Biochemist: The target is a HEAT repeat domain-containing protein from candidate division MSBL1, possibly just one domain of it. Its sequence is MRVGANKDEVLAMLEESPSIKSLEVSREDLQLKFEIDAILKAGQYLKQICNQTRLQFTVEKREITEWLLNSIRSNEAKAFIRGWLGKKYDYQDFPVMEGIINSLGGWRETNPDFVREVIDILKNANRYQVRRLAFEAGYNIFDDEGYFKEAEQDPSQAIRKWVAGLE

Our starting design, a 66-residue minibinder, is MSFETMTEINENLIEIAKTLFDLQDILDENGVDDDSIWNEVKELKKEVEKAQRALSKEAIKKILKQ

In silico complex, binder last:
Amino acid sequence: MRVGANKDEVLAMLEESPSIKSLEVSREDLQLKFEIDAILKAGQYLKQICNQTRLQFTVEKREITEWLLNSIRSNEAKAFIRGWLGKKYDYQDFPVMEGIINSLGGWRETNPDFVREVIDILKNANRYQVRRLAFEAGYNIFDDEGYFKEAEQDPSQAIRKWVAGLE
Amino acid sequence: MSFETMTEINENLIEIAKTLFDLQDILDENGVDDDSIWNEVKELKKEVEKAQRALSKEAIKKILKQ
Repeated sequence: MRVGANKDEVLAMLEESPSIKSLEVSREDLQLKFEIDAILKAGQYLKQICNQTRLQFTVEKREITEWLLNSIRSNEAKAFIRGWLGKKYDYQDFPVMEGIINSLGGWRETNPDFVREVIDILKNANRYQVRRLAFEAGYNIFDDEGYFKEAEQDPSQAIRKWVAGLE
Repeated sequence: MSFETMTEINENLIEIAKTLFDLQDILDENGVDDDSIWNEVKELKKEVEKAQRALSKEAIKKILKQ
């Protein structure tokens, strides 16, 4: 396992991906493996609480999503990402979208066309906060000025200010 | 702290976070160009995230002791 994972980051997504149950950590990560096992057990309890109360561990969802997608780059992980594309995003979706977008740099070497596909869909999302992350990721991952040129014409003032250097 | 109290706190933190995200949309849709207002909203979002993270750590610790 690659992520400098901590026990606070794993909880809300664990039961939704069979690939996580098969995740193996290296022997040099023994302390990390112990912490992940503790986080998985805690995740089962927090999922029970979330199911009863509709609470979301928002920060943990972002970090768990990013960690999973940096650790597991399978066809199942691609299907997960694709299932999140094309939505009308609300604030409750943002942690997962942030986690997805934050993970894309790690996918570049082996899956550059997929990364570009994801970014090109998300740069047209309904919320400017998602679009800004997508434009930034596209530029940072591919060094592609086209993403900045497109962001300059975005209907969002916040995006246009960001690309002009004000953010 | 009980799980019931943690749940109540978490519900309020989520509502605050939602309000701050929606406030950013309002600022953007109305062309607000005041960097001070934007920065204060950004800092409030950071502080809410810190509180959410602290609550999550407490919840995880309590579950691991059970």

What is the site like?

Structural biologist: The binder's two helices lie across target helices and loops, from around Leu55 past Tyr91 and Tyr128 to Lys161. All structures and outcomes here are computed, not measured. Each mutant is built on, and compared with, the incumbent, the best design so far.

Biochemist: True or false: the binder replacement E11D favors binding.

Structural biologist: False; predicted binding is about the same. Glu11, on the first helix, has no stable target contact, and the shorter aspartate only grazes target Arg54. The starting design stays.

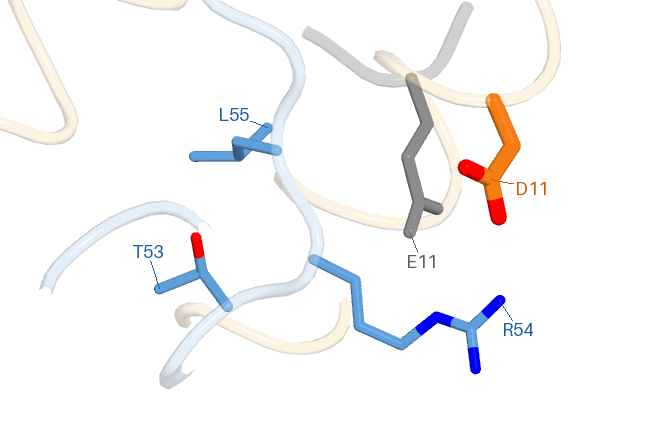
E11D near target Thr53, Arg54 and Leu55, with the old side chain gray, the new one orange and target residues blue. Only one of the repeated predictions is pictured each time, with dashes for its possible hydrogen bonds; the discussion ignores those that don't recur across predictions.

Biochemist: How does E11L/D35P compare?

Structural biologist: It is predicted to bind comparably and is set aside. Leu11 finds no lasting partner either. On the second helix, proline removes Asp35's salt bridge to target Lys161, while binder Ile60 gains contact with target Phe57.

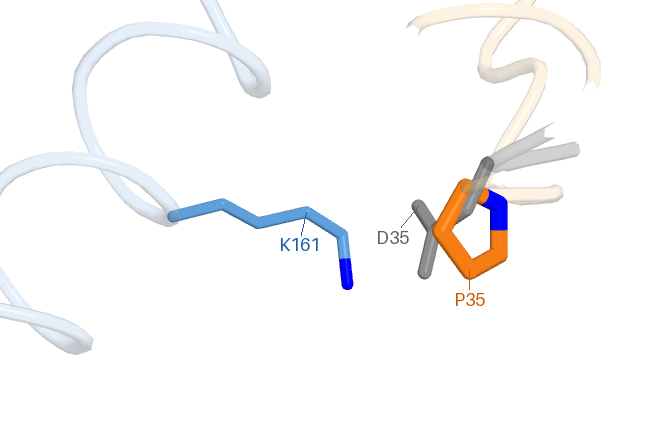
D35P with target Lys161.

Biochemist: Would D35Q hold the target more firmly?

Structural biologist: No, about as firmly in the prediction, so we keep Asp35. Neutral glutamine also gives up the salt bridge. That pairing seems dispensable, perhaps because binder Asp33 also pairs with target Lys161.

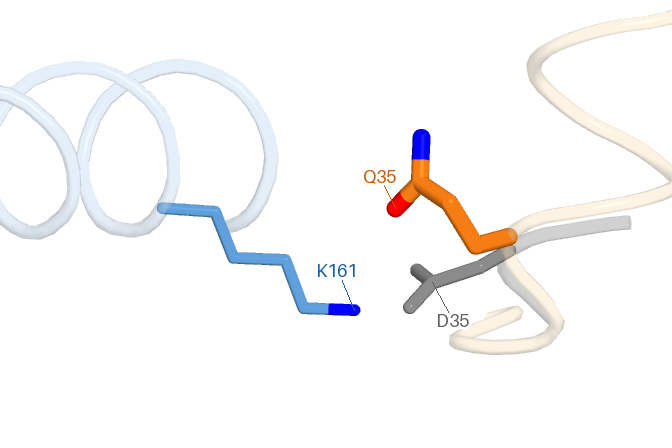
D35Q with target Lys161.

Biochemist: A colleague thinks A17G/K42E binds more poorly. Is that so?

Structural biologist: No, it is predicted to bind more strongly and becomes the incumbent. Ala17 has no steady contact, while Gly17 brushes target Tyr91; position 42 stays out of contact despite its reversed charge. Binder Ile14 gains target Gln92, and Asp33 a backbone hydrogen bond to target Lys161, though Asp25 loses its hydrogen bond to target Gln129. Removing a methyl group may let the first helix settle differently, but neither replacement can be credited alone.

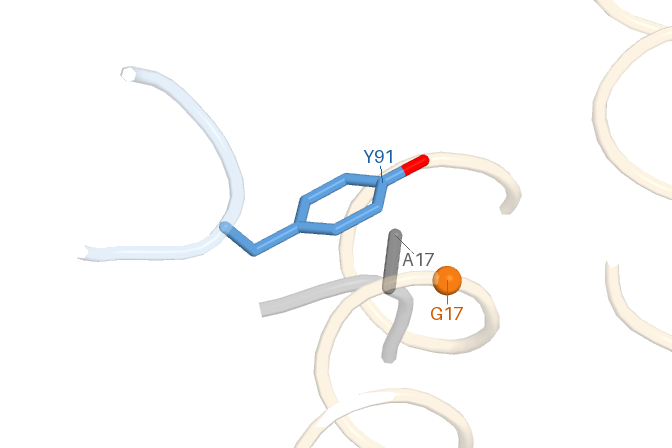
A17G with target Tyr91.

Biochemist: Does E11K/F21M disrupt association?

Structural biologist: No, modelled association is essentially unchanged, and the incumbent stays. Lys11 makes no steady contact. Phe21, on the first helix, nestles against target Tyr91, Phe94 and Gln129. Methionine keeps these and reaches target Arg127, although the backbone hydrogen bond to Gln129 goes. A flexible hydrophobic chain can apparently stand in for the ring.

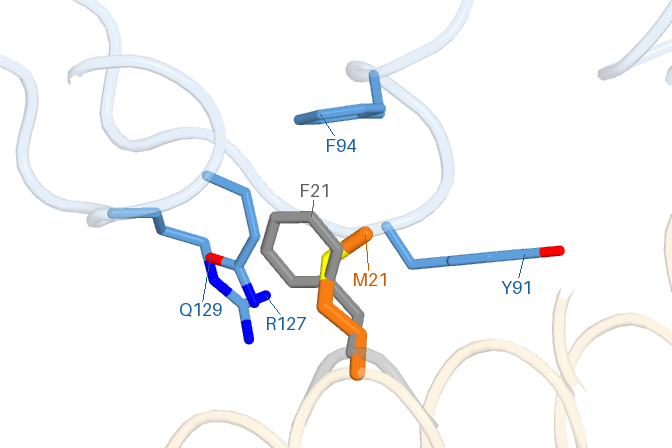
F21M with target Tyr91, Phe94, Arg127 and Gln129.

Biochemist: Does Q66L cost us anything?

Structural biologist: No, predicted binding holds, without a gain worth keeping. Gln66, the binder's last residue, only skims target Lys7, and leucine finds nothing to settle against.

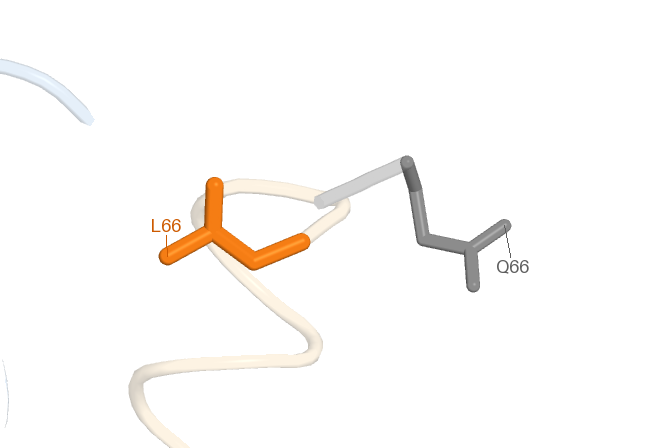
Q66L, with the old binder overlaid on the new pose and no target residue close enough to draw.

Biochemist: True or false: D28N favors binding.

Structural biologist: False; it is predicted to weaken binding, so Asp28 stays. Late in the first helix, this aspartate hydrogen-bonds to target Ser156 and the backbone of Gln157 and Ala158. Asparagine keeps those bonds but trades packing against target Tyr128 and Ser156 for Ala158, and binder Phe21 loses its backbone bond to target Gln129. A charged carboxylate probably accepts hydrogen bonds from backbone NH groups better than a neutral amide does.

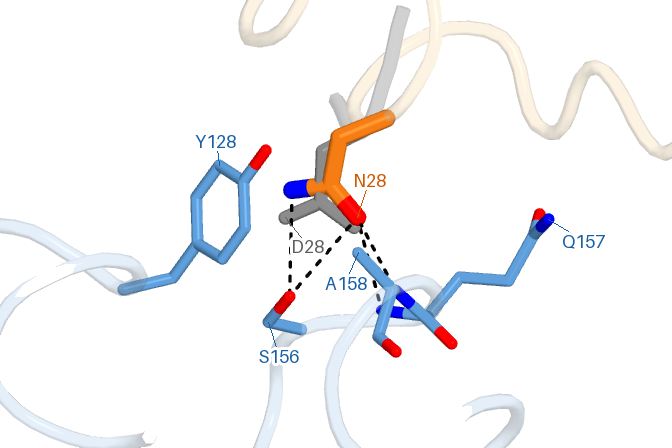
D28N with target Tyr128, Ser156, Gln157 and Ala158.

Biochemist: How does Q52S fare against the incumbent?

Structural biologist: Its predicted binding is worse, and it is dropped. Binder Gln52 reaches from the second helix to hydrogen-bond with target Tyr91. Serine seems too short for that and merely grazes target Val59. A new contact between binder Met6 and target Leu55 apparently cannot compensate.

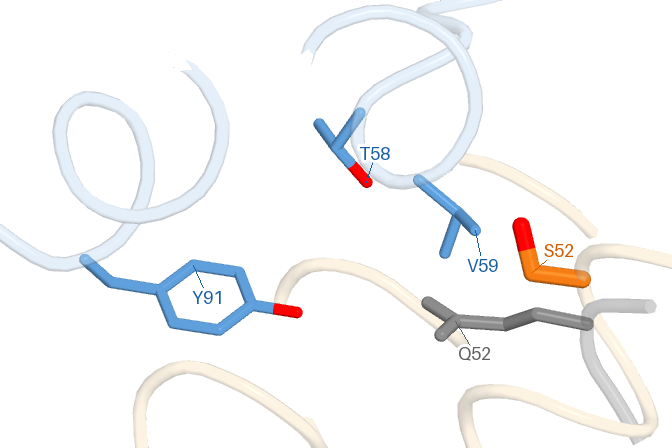
Q52S with target Thr58, Val59 and Tyr91.

Biochemist: Would Q24E give a firmer hold?

Structural biologist: No, the expected hold is similar, so the incumbent stands. Gln24, on the first helix, hydrogen-bonds to target Tyr128 and Gln129. The similarly shaped glutamate loses the bond to Tyr128 but still lies against it and bonds to Gln129.

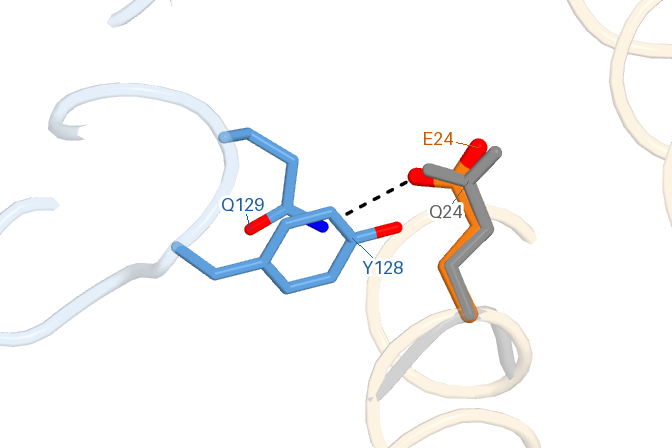
Q24E with target Tyr128 and Gln129.

Biochemist: Is my colleague right that I63F binds more poorly?

Structural biologist: No, it is predicted to bind better and is our new incumbent. Near the second helix's end, Ile63 hardly reaches target Ile49, whereas phenylalanine rests against target Gln48, Ile49 and Gln52. Binder Ile60, Leu64 and Met6 also gain contacts with target Leu46, Tyr45 and Leu55, respectively. The larger ring plausibly fills a gap and seats this end on a hydrophobic patch.

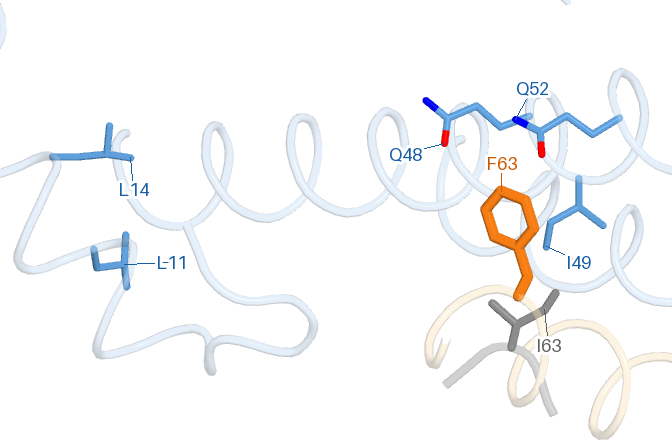
I63F with target Leu11, Leu14, Gln48, Ile49 and Gln52.

Biochemist: Does E4D disrupt association?

Structural biologist: No, predicted association is much the same, and we keep Glu4. Neither acid, early in the first helix, engages the target. Farther along, target Asp90 pairs with binder Lys18 but also approaches the like-charged binder Asp22, effects that may offset each other.

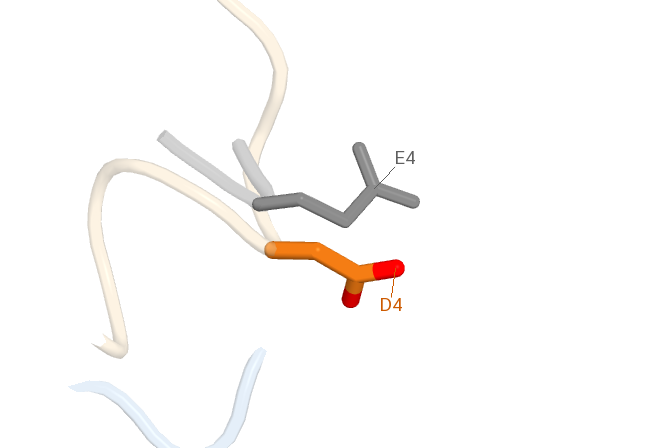
E4D, with no target residue close enough to draw.

Biochemist: Does I14T cost us anything?

Structural biologist: Yes, predicted binding falls, so Ile14 stays. From the first helix it presses against target Gln56, Tyr91 and Gln92. Threonine loses Gln56. Being smaller and more polar, it probably fills this space less well.

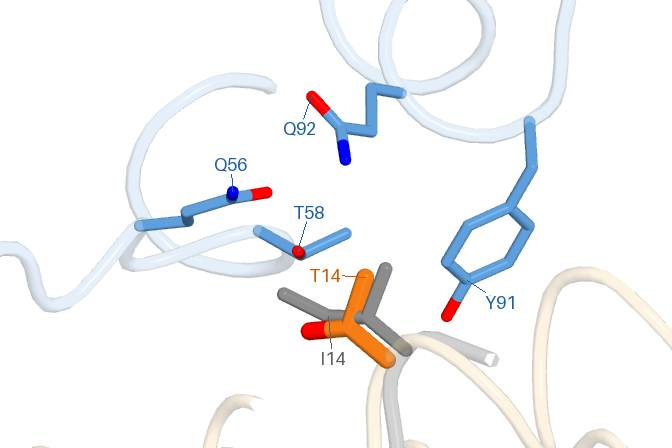
I14T with target Gln56, Thr58, Tyr91 and Gln92.

Biochemist: True or false: D25G favors binding.

Structural biologist: True in the prediction, and it becomes the incumbent. Asp25, on the first helix, forms a salt bridge with target Arg127, while glycine only brushes target Tyr128 and Gln129. Binder Phe21 gains contact with target Asp90, and binder Gln24 loses its hydrogen bond to Tyr128. These contacts do not readily explain the gain. Perhaps stripping water from the carboxylate costs more than its salt bridge repays.

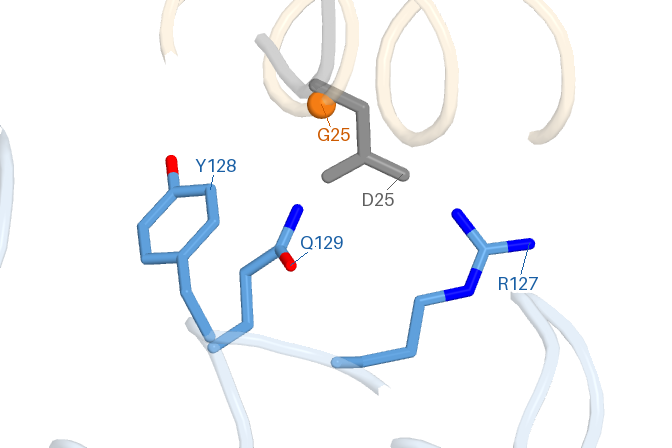
D25G with target Arg127, Tyr128 and Gln129.

Biochemist: How does the binder compare after R53V?

Structural biologist: It is predicted to bind worse, so Arg53 remains. This second-helix arginine lies against target Val59 and forms a salt bridge with target Glu63, despite target Arg62 nearby. Valine keeps only Val59, and binder Gln52 loses its own contact there. The salt bridge and long side chain seem to outweigh the repulsion.

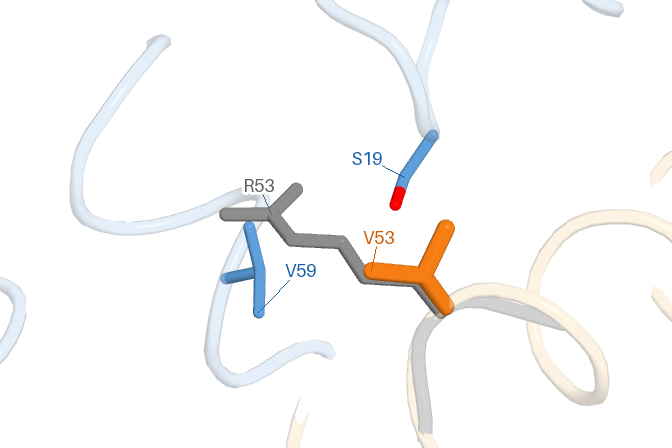
R53V with target Ser19 and Val59, the old binder overlaid on the new pose.

Biochemist: Would Q24E hold more firmly on this incumbent?

Structural biologist: No, predicted binding is again similar, and Gln24 stays. Both side chains now lie against target Tyr128 and hydrogen-bond to target Gln129, so the charge appears to matter little. Elsewhere, binder Ile60 gains target Leu14, while binder Val32 loses its backbone bond to target Gln157.

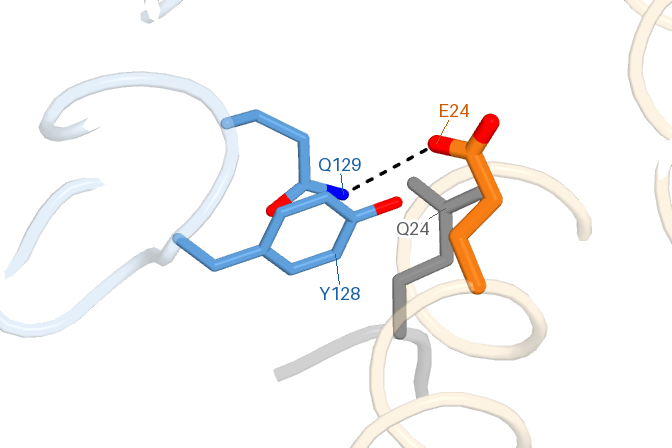
Q24E with target Tyr128 and Gln129.

Biochemist: My colleague expects F3Y to bind more poorly. Do you agree?

Structural biologist: Yes, that is the prediction, so Phe3 stays. Either ring, at the start of the first helix, rests on target Thr53. With tyrosine, binder Phe63 loses target Gln48, and binder Lys18 approaches the like-charged target Arg127. The added hydroxyl may shift the pose, but the local contacts do not explain the loss.

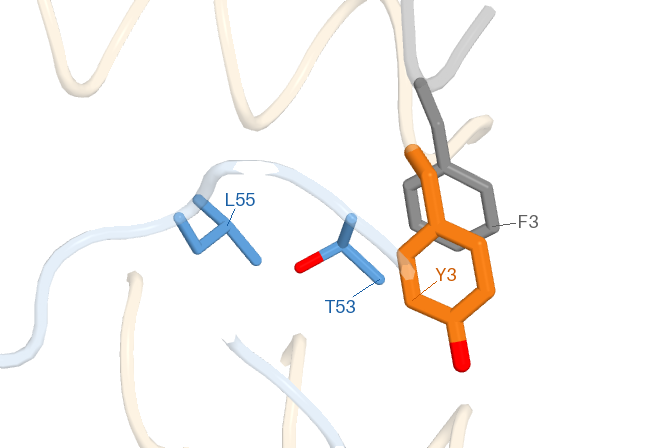
F3Y with target Thr53 and Leu55.

Biochemist: Which design is best overall?

Structural biologist: The one carrying A17G/D25G/K42E/I63F. It is predicted to bind far better than the start, with a confidently modelled interface. Its sequence is MSFETMTEINENLIEIGKTLFDLQGILDENGVDDDSIWNEVEELKKEVEKAQRALSKEAIKKFLKQ

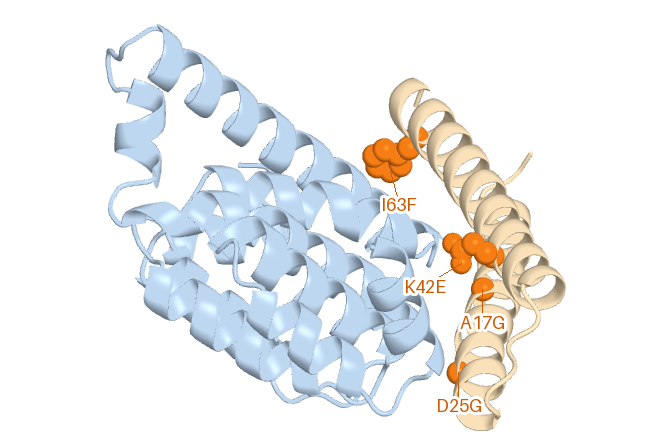
The whole final complex, with the target pale blue, the binder pale orange and side chains that differ from the start as orange spheres.

Biochemist: What does this target want from a binder?

Structural biologist: The predictions favor hydrophobic bulk at binder positions 14, 21 and 63: isoleucine against target Tyr91, phenylalanine or perhaps methionine by target Phe94, and phenylalanine on target Ile49. The key polar residues are binder Asp28 at target residues 156 to 158, binder Gln52 reaching target Tyr91, and binder Arg53 pairing with target Glu63.

They also favor glycine over aspartate at binder position 25, and Gly17 with Glu42 as a pair. Positions 4, 11, 24, 35 and 66 tolerate the replacements tried, so a modelled salt bridge or hydrogen bond is not always essential. Avoid neutralizing the binder's Asp28, shortening its Ile14, Gln52 or Arg53, or turning its Phe3 into tyrosine.